# Mutational analysis of a nanobody designed against an Rhs protein

The target was the type IV secretion protein Rhs from Rikenellaceae, possibly a single domain of it.

Target sequence: MKTKIFIIIILSLCGLSLPAQDKPSKSNLTVKEWNIDAGSNQKVLDHLTIYNESGKKIEEAEYDRKGQKWRKKFEYSPDGKLQRVLTYDSSNRLDNIRKFEFNELGRKKTEYVYDSKGKLKRCKVYEYSYAASGD

Starting nanobody, numbered sequentially along the chain: QVQLQESGGGLVQAGGSLRLSCAGSGRTSNLDEMAWFRQAPGKEREFVSSISWTSGSTVYRDSVKGRFTIARDNAANAVYLQMNSLKPEDTAVYYCAAKTILSTEWYWGQGTQVTVSS

Computed backbone of the complex, before any changes:
């Protein structure tokens, strides 16, 4: 029943290094990144990342002093590939949806971009080729 | 909302074939994907196959690849599952599922029983 939440604070300005060890699980992980004002010690949320049970990112948001800047939700197909990304604006209203389709090798084949009403706005098609061997 | 009705389930001997049908109705204007899932007694519901409504691209669970074929009829808002070389482990309730472009959850049918006897 219990999901462990790991709060990772990056102390890059302090020059601290993490000990060498096996990577912690991302299963059901939530990461909050806080900016702390050096003068006031006021704590302001900067970034949020949420992972699902499989350790895959399902939600991400960025903030500033005015609140949410943007939010993204990530959906995966049953075979585990990233299928859709839903992007929300600062008022948490849907802005666009990107949908991905993959070829038999697992590479992106097509990206569809829809507006907030589900209308297709554009499509990107990926073409892959290899340089000839032995040049 | 999207409403889904499955048909074509039944009892069949191992090695036999069945064809499932699923008809969609209601708010089908932005259909994005249709799929089949299945649930055996005491097990979690599992993915079987899906088809993109716009491109026709298909995905199959590894254990059914080469035996099952998903097909669509966009004009009829219907999806089909041809199941060949059936095995007793394919015994389950089969559910039709659909997503629209704007939905974040699958819409589900009522399910149809498939029983494969040895």
């Amino acid at each position: 029943m219990k999901t462990k939440i790991f709060i990772i604070i990056i102390l890059s300005l302090c020059g601290l290094s993490l000990p060498a060890q096996d990577k912690p699980s991302k299963s059901n992980l939530t990461v909050k990144e806080w900016n702390i004002d050096a003068g006031s010690n006021q704590k302001v949320l900067d970034h949020l990342t949420i992972y699902n049970e499989s350790g895959k990112k399902i939600e991400e948001a960025e903030y500033d002093r005015k609140g949410q800047k943007w939010r993204k939700k990530f959906e995966y197909s049953p075979d585990g590939k990233l299928q859709r990304v839903l992007t929300y604006d600062s008022s948490n209203r849907l802005d666009n949806i990107r949908k991905f389709e993959f070829n038999e090798l697992g590479r992106k084949k097509t990206e569809y971009v829809y507006d907030s009403k589900g209308k297709l706005k554009r499509c990107k098609v990926y073409e892959y080729s290899y340089a000839a061997s032995g040049d | 909302q999207v409403q889904l009705q499955e048909s074509g389930g039944g009892l069949v001997q191992a090695g036999g074939s069945l064809r499932l049908s699923c008809a969609g109705s209601g708010r089908t204007s932005n259909l994005d994907e249709m799929a089949w899932f299945r649930q055996a007694p005491g097990k979690e519901r599992e993915f079987v196959s899906s088809i993109s409504w716009t491109s026709g691209s298909t995905v199959y669970r590894d254990s059914v690849k080469g035996r099952f074929t998903i097909a669509r009829d966009n004009a009829a808002n219907a999806v089909y599952l041809q199941m060949n070389s059936l095995k007793p482990e394919d015994t389950a309730v089969y559910y039709c599922a659909a997503k629209t472009i704007l939905s974040t959850e699958w819409y589900w049918g009522q399910g149809t029983q498939v029983t494969v006897s040895s």

All structures and effects described here were computational predictions, and none was confirmed by experiment.

## 1. S103→D

The CDR3 mutation S103→D was predicted to be tolerated, with affinity about unchanged. Both serine and aspartate hydrogen-bonded to target R84 through the backbone. The added negative charge formed no salt bridge with that arginine, which may explain the lack of benefit. The starting sequence remained the working design.

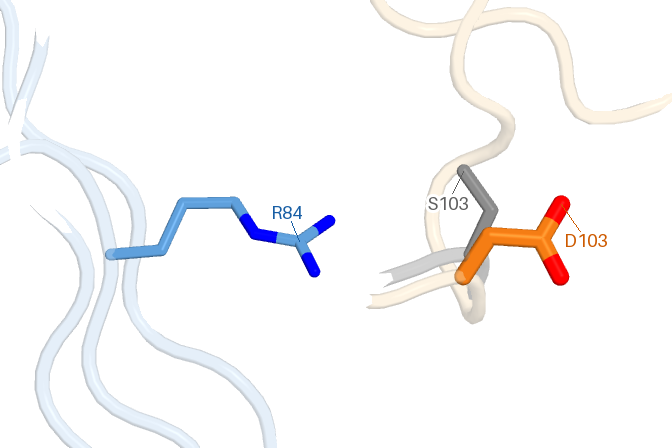
S103→D beside target R84, with the old side chain in gray, the new one in orange and target residues in blue. The close-ups each come from a single predicted structure, whose polar contacts are dashed; the description keeps to bonds found in a majority of the models.

## 2. D32→W

With D32→W in CDR1, the nanobody was predicted to bind worse. The aspartate had engaged target K99 through a salt bridge, a backbone hydrogen bond and packing. The mutant could not be placed reliably on the target, plausibly because a bulky, neutral indole cannot supply a countercharge for the lysine. D32 was kept.

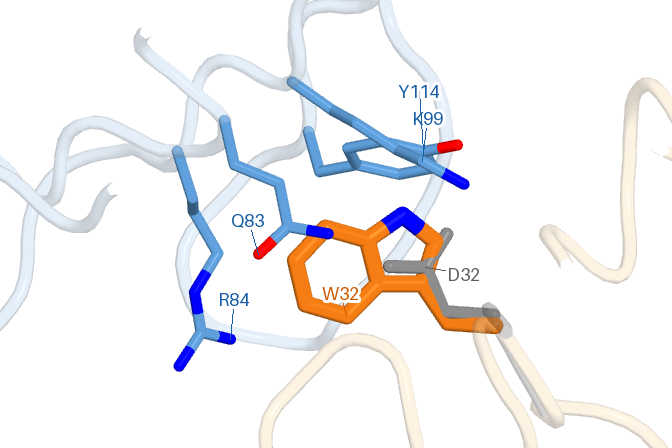
D32→W with target Q83, R84, K99 and Y114.

## 3. K99→F + L102→H

Predicted affinity was far lower after the CDR3 mutations K99→F + L102→H, and both were discarded. Binder K99 had formed a salt bridge with E75 on a target strand, while L102 had rested against the target loop at K117 and G118. No dependable complex emerged. Phenylalanine cannot preserve the ion pair, and histidine brings a polar ring to an aliphatic contact, so either could have been responsible.

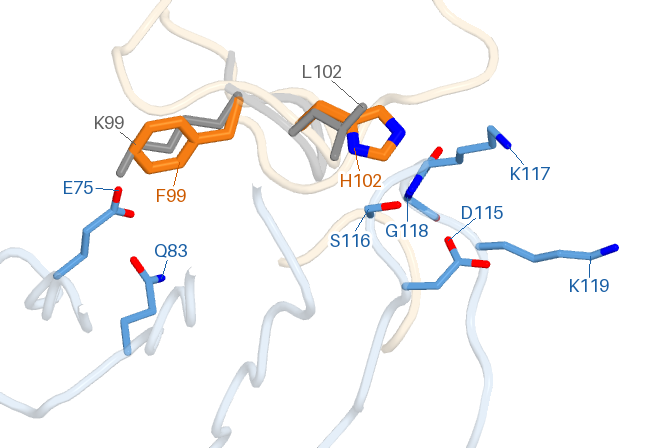
K99→F + L102→H, overlaid on the working design's pose, with target E75, Q83 and D115 to K119.

## 4. T54→I + L102→F

The pair T54→I + L102→F was predicted to be severely damaging and was not retained. In CDR2, T54 had only grazed target Y112, whereas L102 had packed against target K117 and G118. The mutant's binding mode was uncertain. A rigid phenyl ring may have fitted poorly against that loop, although this mutant alone could not separate the two mutations.

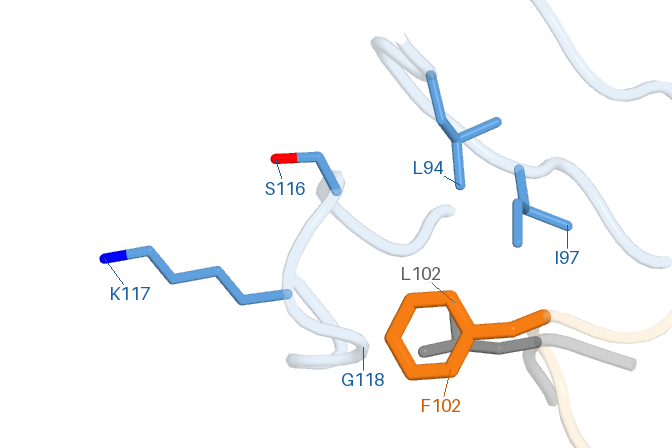
L102→F among target L94, I97, S116, K117 and G118.

## 5. S52→R + S103→Q

The mutant S52→R + S103→Q was predicted to bind far worse, so both serines stayed. S52 in CDR2 had hydrogen-bonded to target E101, and the S103 backbone to target R84. Arginine complements glutamate in charge, but may have been too long for a site suited to a small hydroxyl. Without a reliable complex, a contribution from the glutamine could not be excluded.

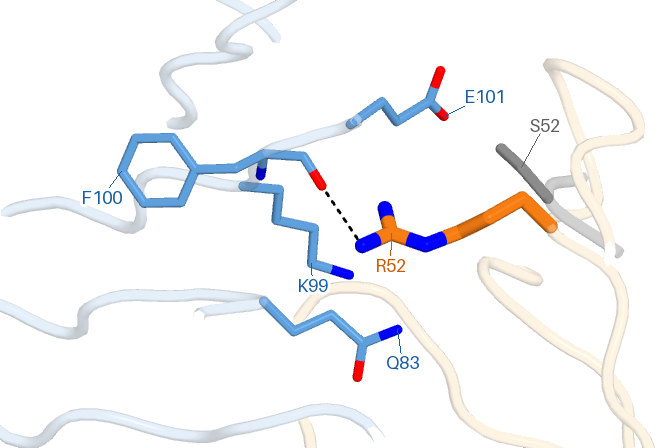
S52→R near target Q83, K99, F100 and E101.

## 6. N30→G

N30→G in CDR1 left predicted affinity essentially unchanged. The asparagine had only brushed target K117 and G118, and glycine made no consistent contact, so little appeared to depend on this side chain at that stage. The working design kept N30.

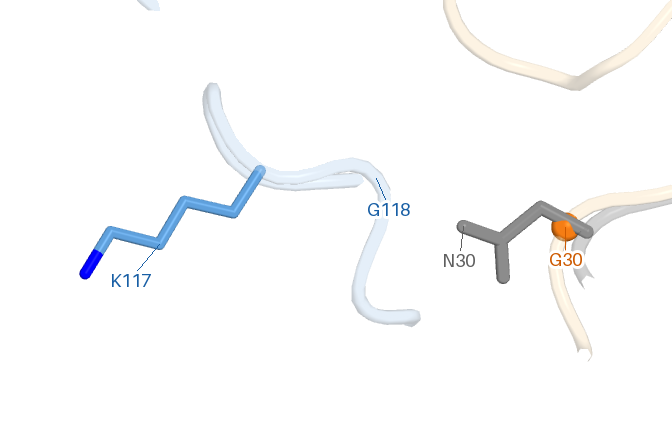
N30→G next to target K117 and G118.

## 7. S55→K + K99→Q

Combining S55→K + K99→Q gave a much lower predicted affinity, and neither was adopted. S55 in CDR2 had hydrogen-bonded to target E101, and binder K99 had paired with target E75. The mutant had no well-defined placement. The long lysine may have spoiled the short-range hydrogen bond, neutral glutamine could not maintain the salt bridge, and the two costs could not be disentangled.

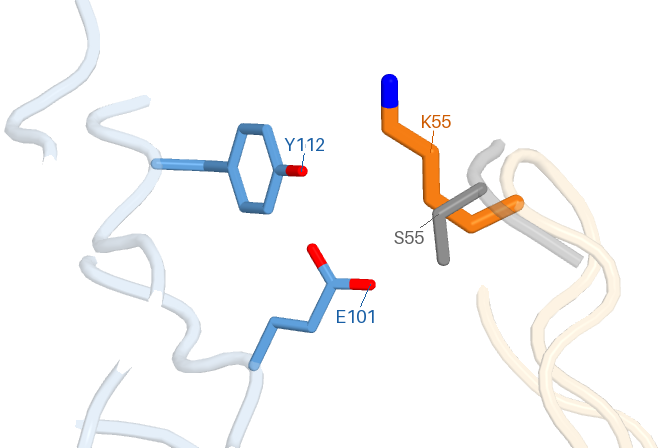
S55→K with target E101 and Y112.

## 8. V59→M

The CDR2 mutation V59→M was predicted to be advantageous. Valine had packed against target D79 alone, whereas methionine lay along S77, P78 and D79 of the same loop. Its longer, flexible side chain probably covered surface that the short, branched valine could not reach. M59 entered the working design.

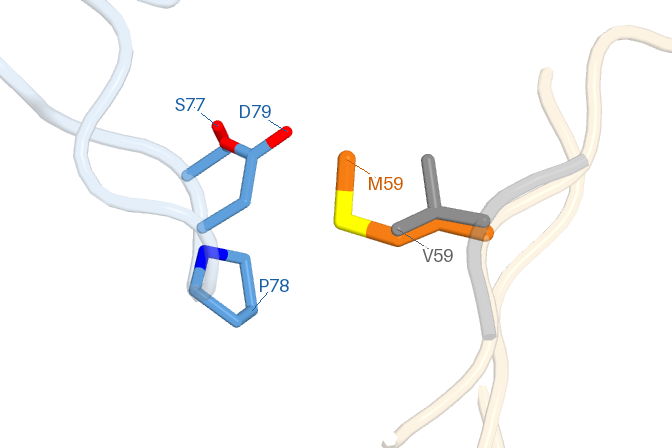
V59→M against target S77, P78 and D79.

## 9. S103→E + T104→H

Relative to the new working design, S103→E + T104→H was predicted to bind far worse and was dropped. The S103 backbone had bonded to target R84, and its CDR3 neighbour T104 had lightly touched target E75, R84 and L86. No trustworthy arrangement was obtained. The earlier tolerance of aspartate at 103 cast some suspicion on the histidine, but the longer glutamate could also have interfered.

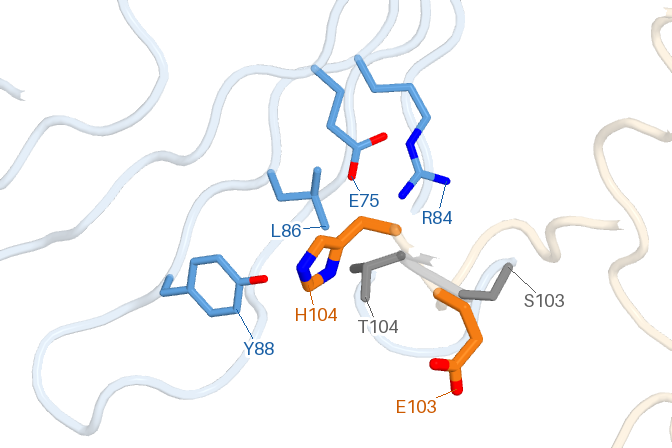
S103→E + T104→H with target E75, R84, L86 and Y88.

## 10. L102→F

On its own, L102→F was predicted to be highly damaging. Leucine had lain against target K117 and G118, and with phenylalanine the nanobody no longer settled into a credible complex. Both side chains are hydrophobic, so size or shape was the likelier problem. This mutation could therefore have sufficed to explain mutant 4, and it was again rejected.

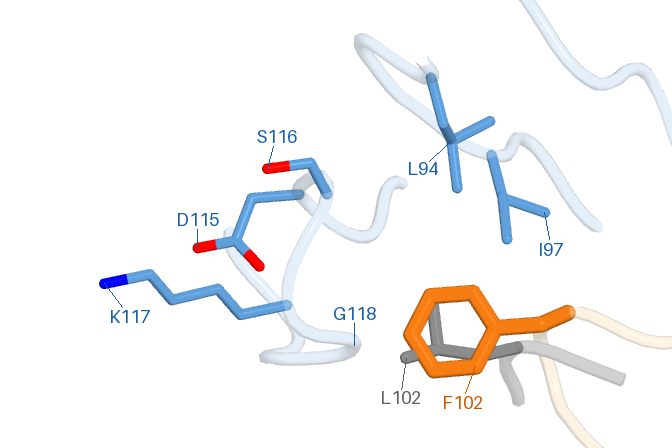
L102→F with target L94, I97 and D115 to G118.

## 11. E33→D

Shortening a CDR1 side chain by E33→D was predicted to be tolerated, with no clear gain. Glutamate had hydrogen-bonded to target Q83, while aspartate instead formed a salt bridge with target K99. One polar interaction apparently compensated for the other, and E33 was retained.

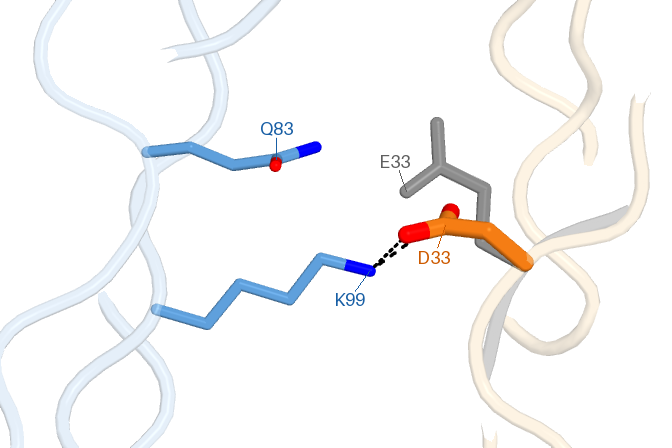
E33→D near target Q83 and K99.

## 12. T54→W

Predicted affinity was much lower for T54→W, which was set aside. Threonine had made only glancing contact with target Y112 and Y114. Although tryptophan can stack against tyrosines, the mutant could not be positioned with confidence, suggesting that its broad, rigid ring did not fit there.

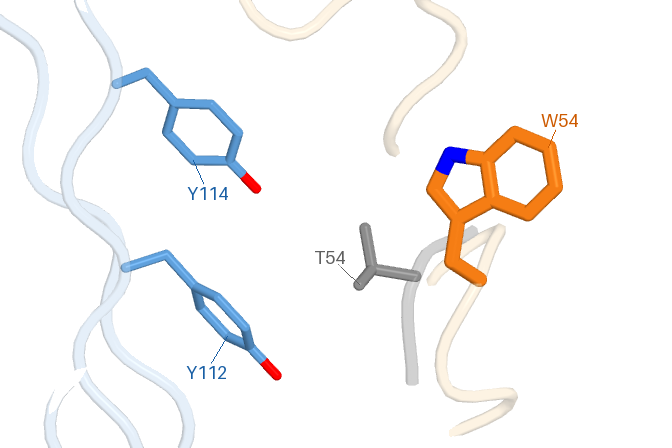
T54→W beside target Y112 and Y114.

## 13. T54→R + T100→Y

The mutant T54→R + T100→Y was predicted to bind better and became the working design. Where threonine had scarcely reached the target tyrosines, R54 packed against target Y112 and L120 and hydrogen-bonded to Y114. Unlike tryptophan, arginine has a flexible stem and a polar tip, which may have let it follow this surface. Position 100 in CDR3 touched target R84 only lightly, both before and after.

Elsewhere, binder D32 gained a salt bridge with target R84, binder E33 gained one with target K99, and binder L102 extended its packing to target S116. The direct contacts pointed towards R54, but neither mutation was tested alone, so the improvement belonged to the pair.

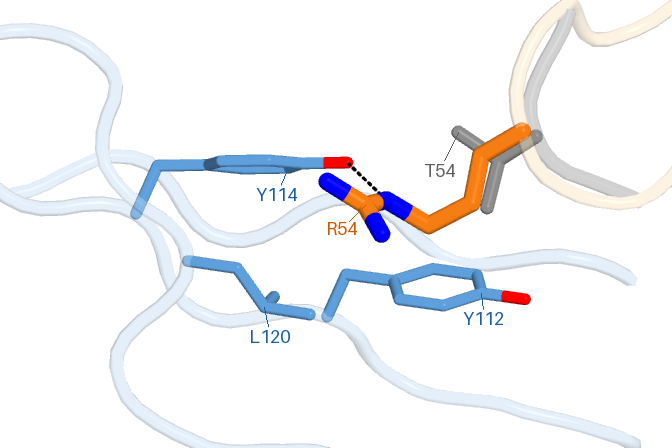
T54→R with target Y112, Y114 and L120.

## 14. L102→T

Predicted affinity was higher again with L102→T, which was carried forward. Leucine had contacted target S116, K117 and G118, while the smaller threonine packed against target L94 and K117. Binder N30 also gained a hydrogen bond to the backbone of target K117, and binder T104 came to rest on target L86. A compact residue may have allowed the binding loops to seat more favourably, even though binder K99 now lay near the like charge of target R84.

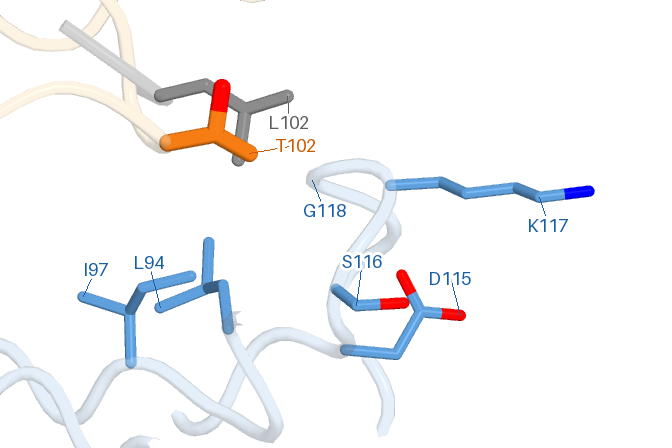
L102→T among target L94, I97 and D115 to G118.

## 15. T102→K

At the same position, T102→K was predicted to be strongly damaging. Threonine had fitted against target L94 and K117, but the lysine mutant yielded no convincing complex. A long cationic side chain may have been both crowded and repelled near target K117, consistent with the limited room suggested by phenylalanine. T102 was kept.

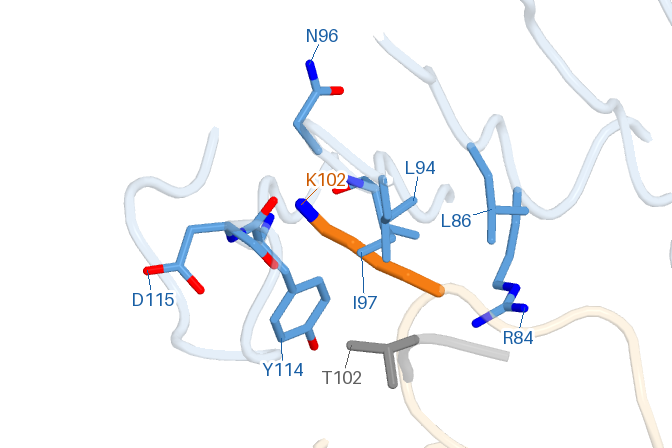
T102→K, overlaid on the working design's pose, with target R84, L86, L94, N96, I97, Y114 and D115.

## 16. K99→Y

The nanobody carrying K99→Y was predicted to bind worse. Its lysine had formed a salt bridge with target E75 while lying close to target R84. Tyrosine hydrogen-bonded to E75 and packed against R84, but binder T104 lost its packing with target L86. Relief of the charge repulsion seemingly did not repay the loss of the ion pair and that contact, and the lysine stayed.

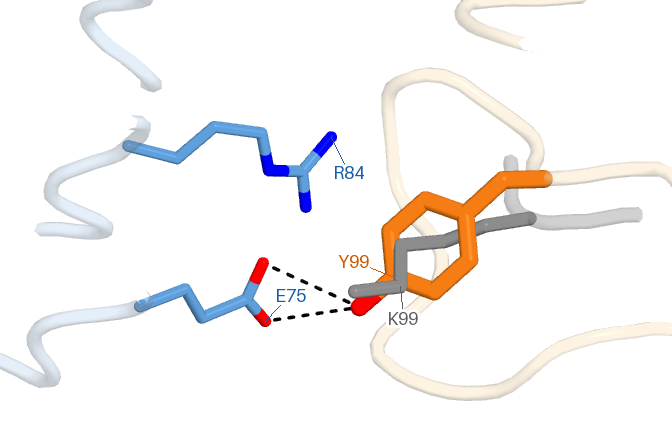
Binder K99→Y with target E75 and R84.

## 17. S57→G

S57→G in CDR2 made no appreciable difference to predicted affinity. Serine had been in marginal contact with target E101, and glycine had no persistent partner, suggesting that this position lay at the fringe of the interface. The working design was left as it stood.

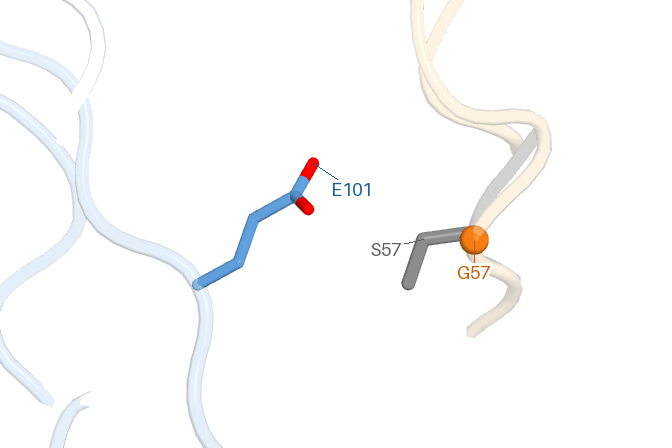
S57→G near target E101.

## The final design and the preferences of the target

The best design carried T54→R + V59→M + T100→Y + L102→T. It was predicted to bind far better than the starting nanobody, and its interface was modelled with confidence.

Final sequence: QVQLQESGGGLVQAGGSLRLSCAGSGRTSNLDEMAWFRQAPGKEREFVSSISWRSGSTMYRDSVKGRFTIARDNAANAVYLQMNSLKPEDTAVYYCAAKYITSTEWYWGQGTQVTVSS

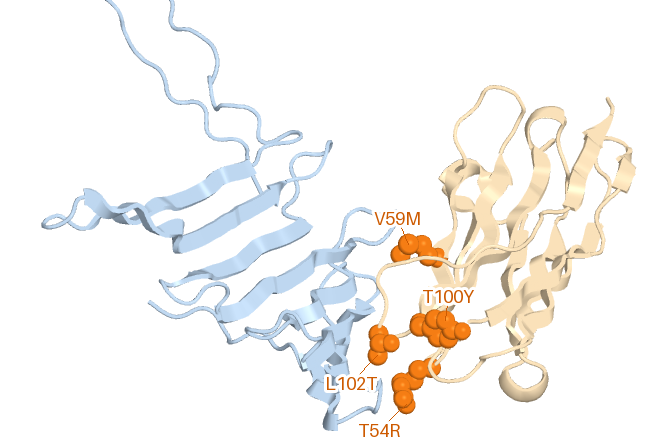
The final complex, with the target in pale blue, the nanobody in pale orange and side chains that differ from the start as orange spheres.

The predictions favoured a binder that matched the charged residues on the target's strands. In CDR1, this meant acidic side chains at 32 and 33 facing target K99, with D32 also reaching target R84. In CDR3, it meant lysine at 99 opposite target E75, while the backbone at 100, 101 and 103 bonded to target R84. In CDR2, small hydroxyl side chains at 52 and 55 met target E101.

Packing appeared to depend on shape more than on bulk. The favoured design had a flexible methionine at 59 along target S77 to D79, and an arginine at 54, introduced together with Y100, across target Y112, Y114 and L120. A compact threonine was preferred at 102. Framework F47 on target P78, I101 on target Y114 and G118, and T104 on target L86 completed the packing.

The predictions argued against tryptophan at binder positions 32 or 54, tyrosine in place of lysine at 99, and phenylalanine or lysine at 102. Long basic residues at 52 or 55 and histidine at 102 or 104 were also suspect, although they appeared only in double mutants.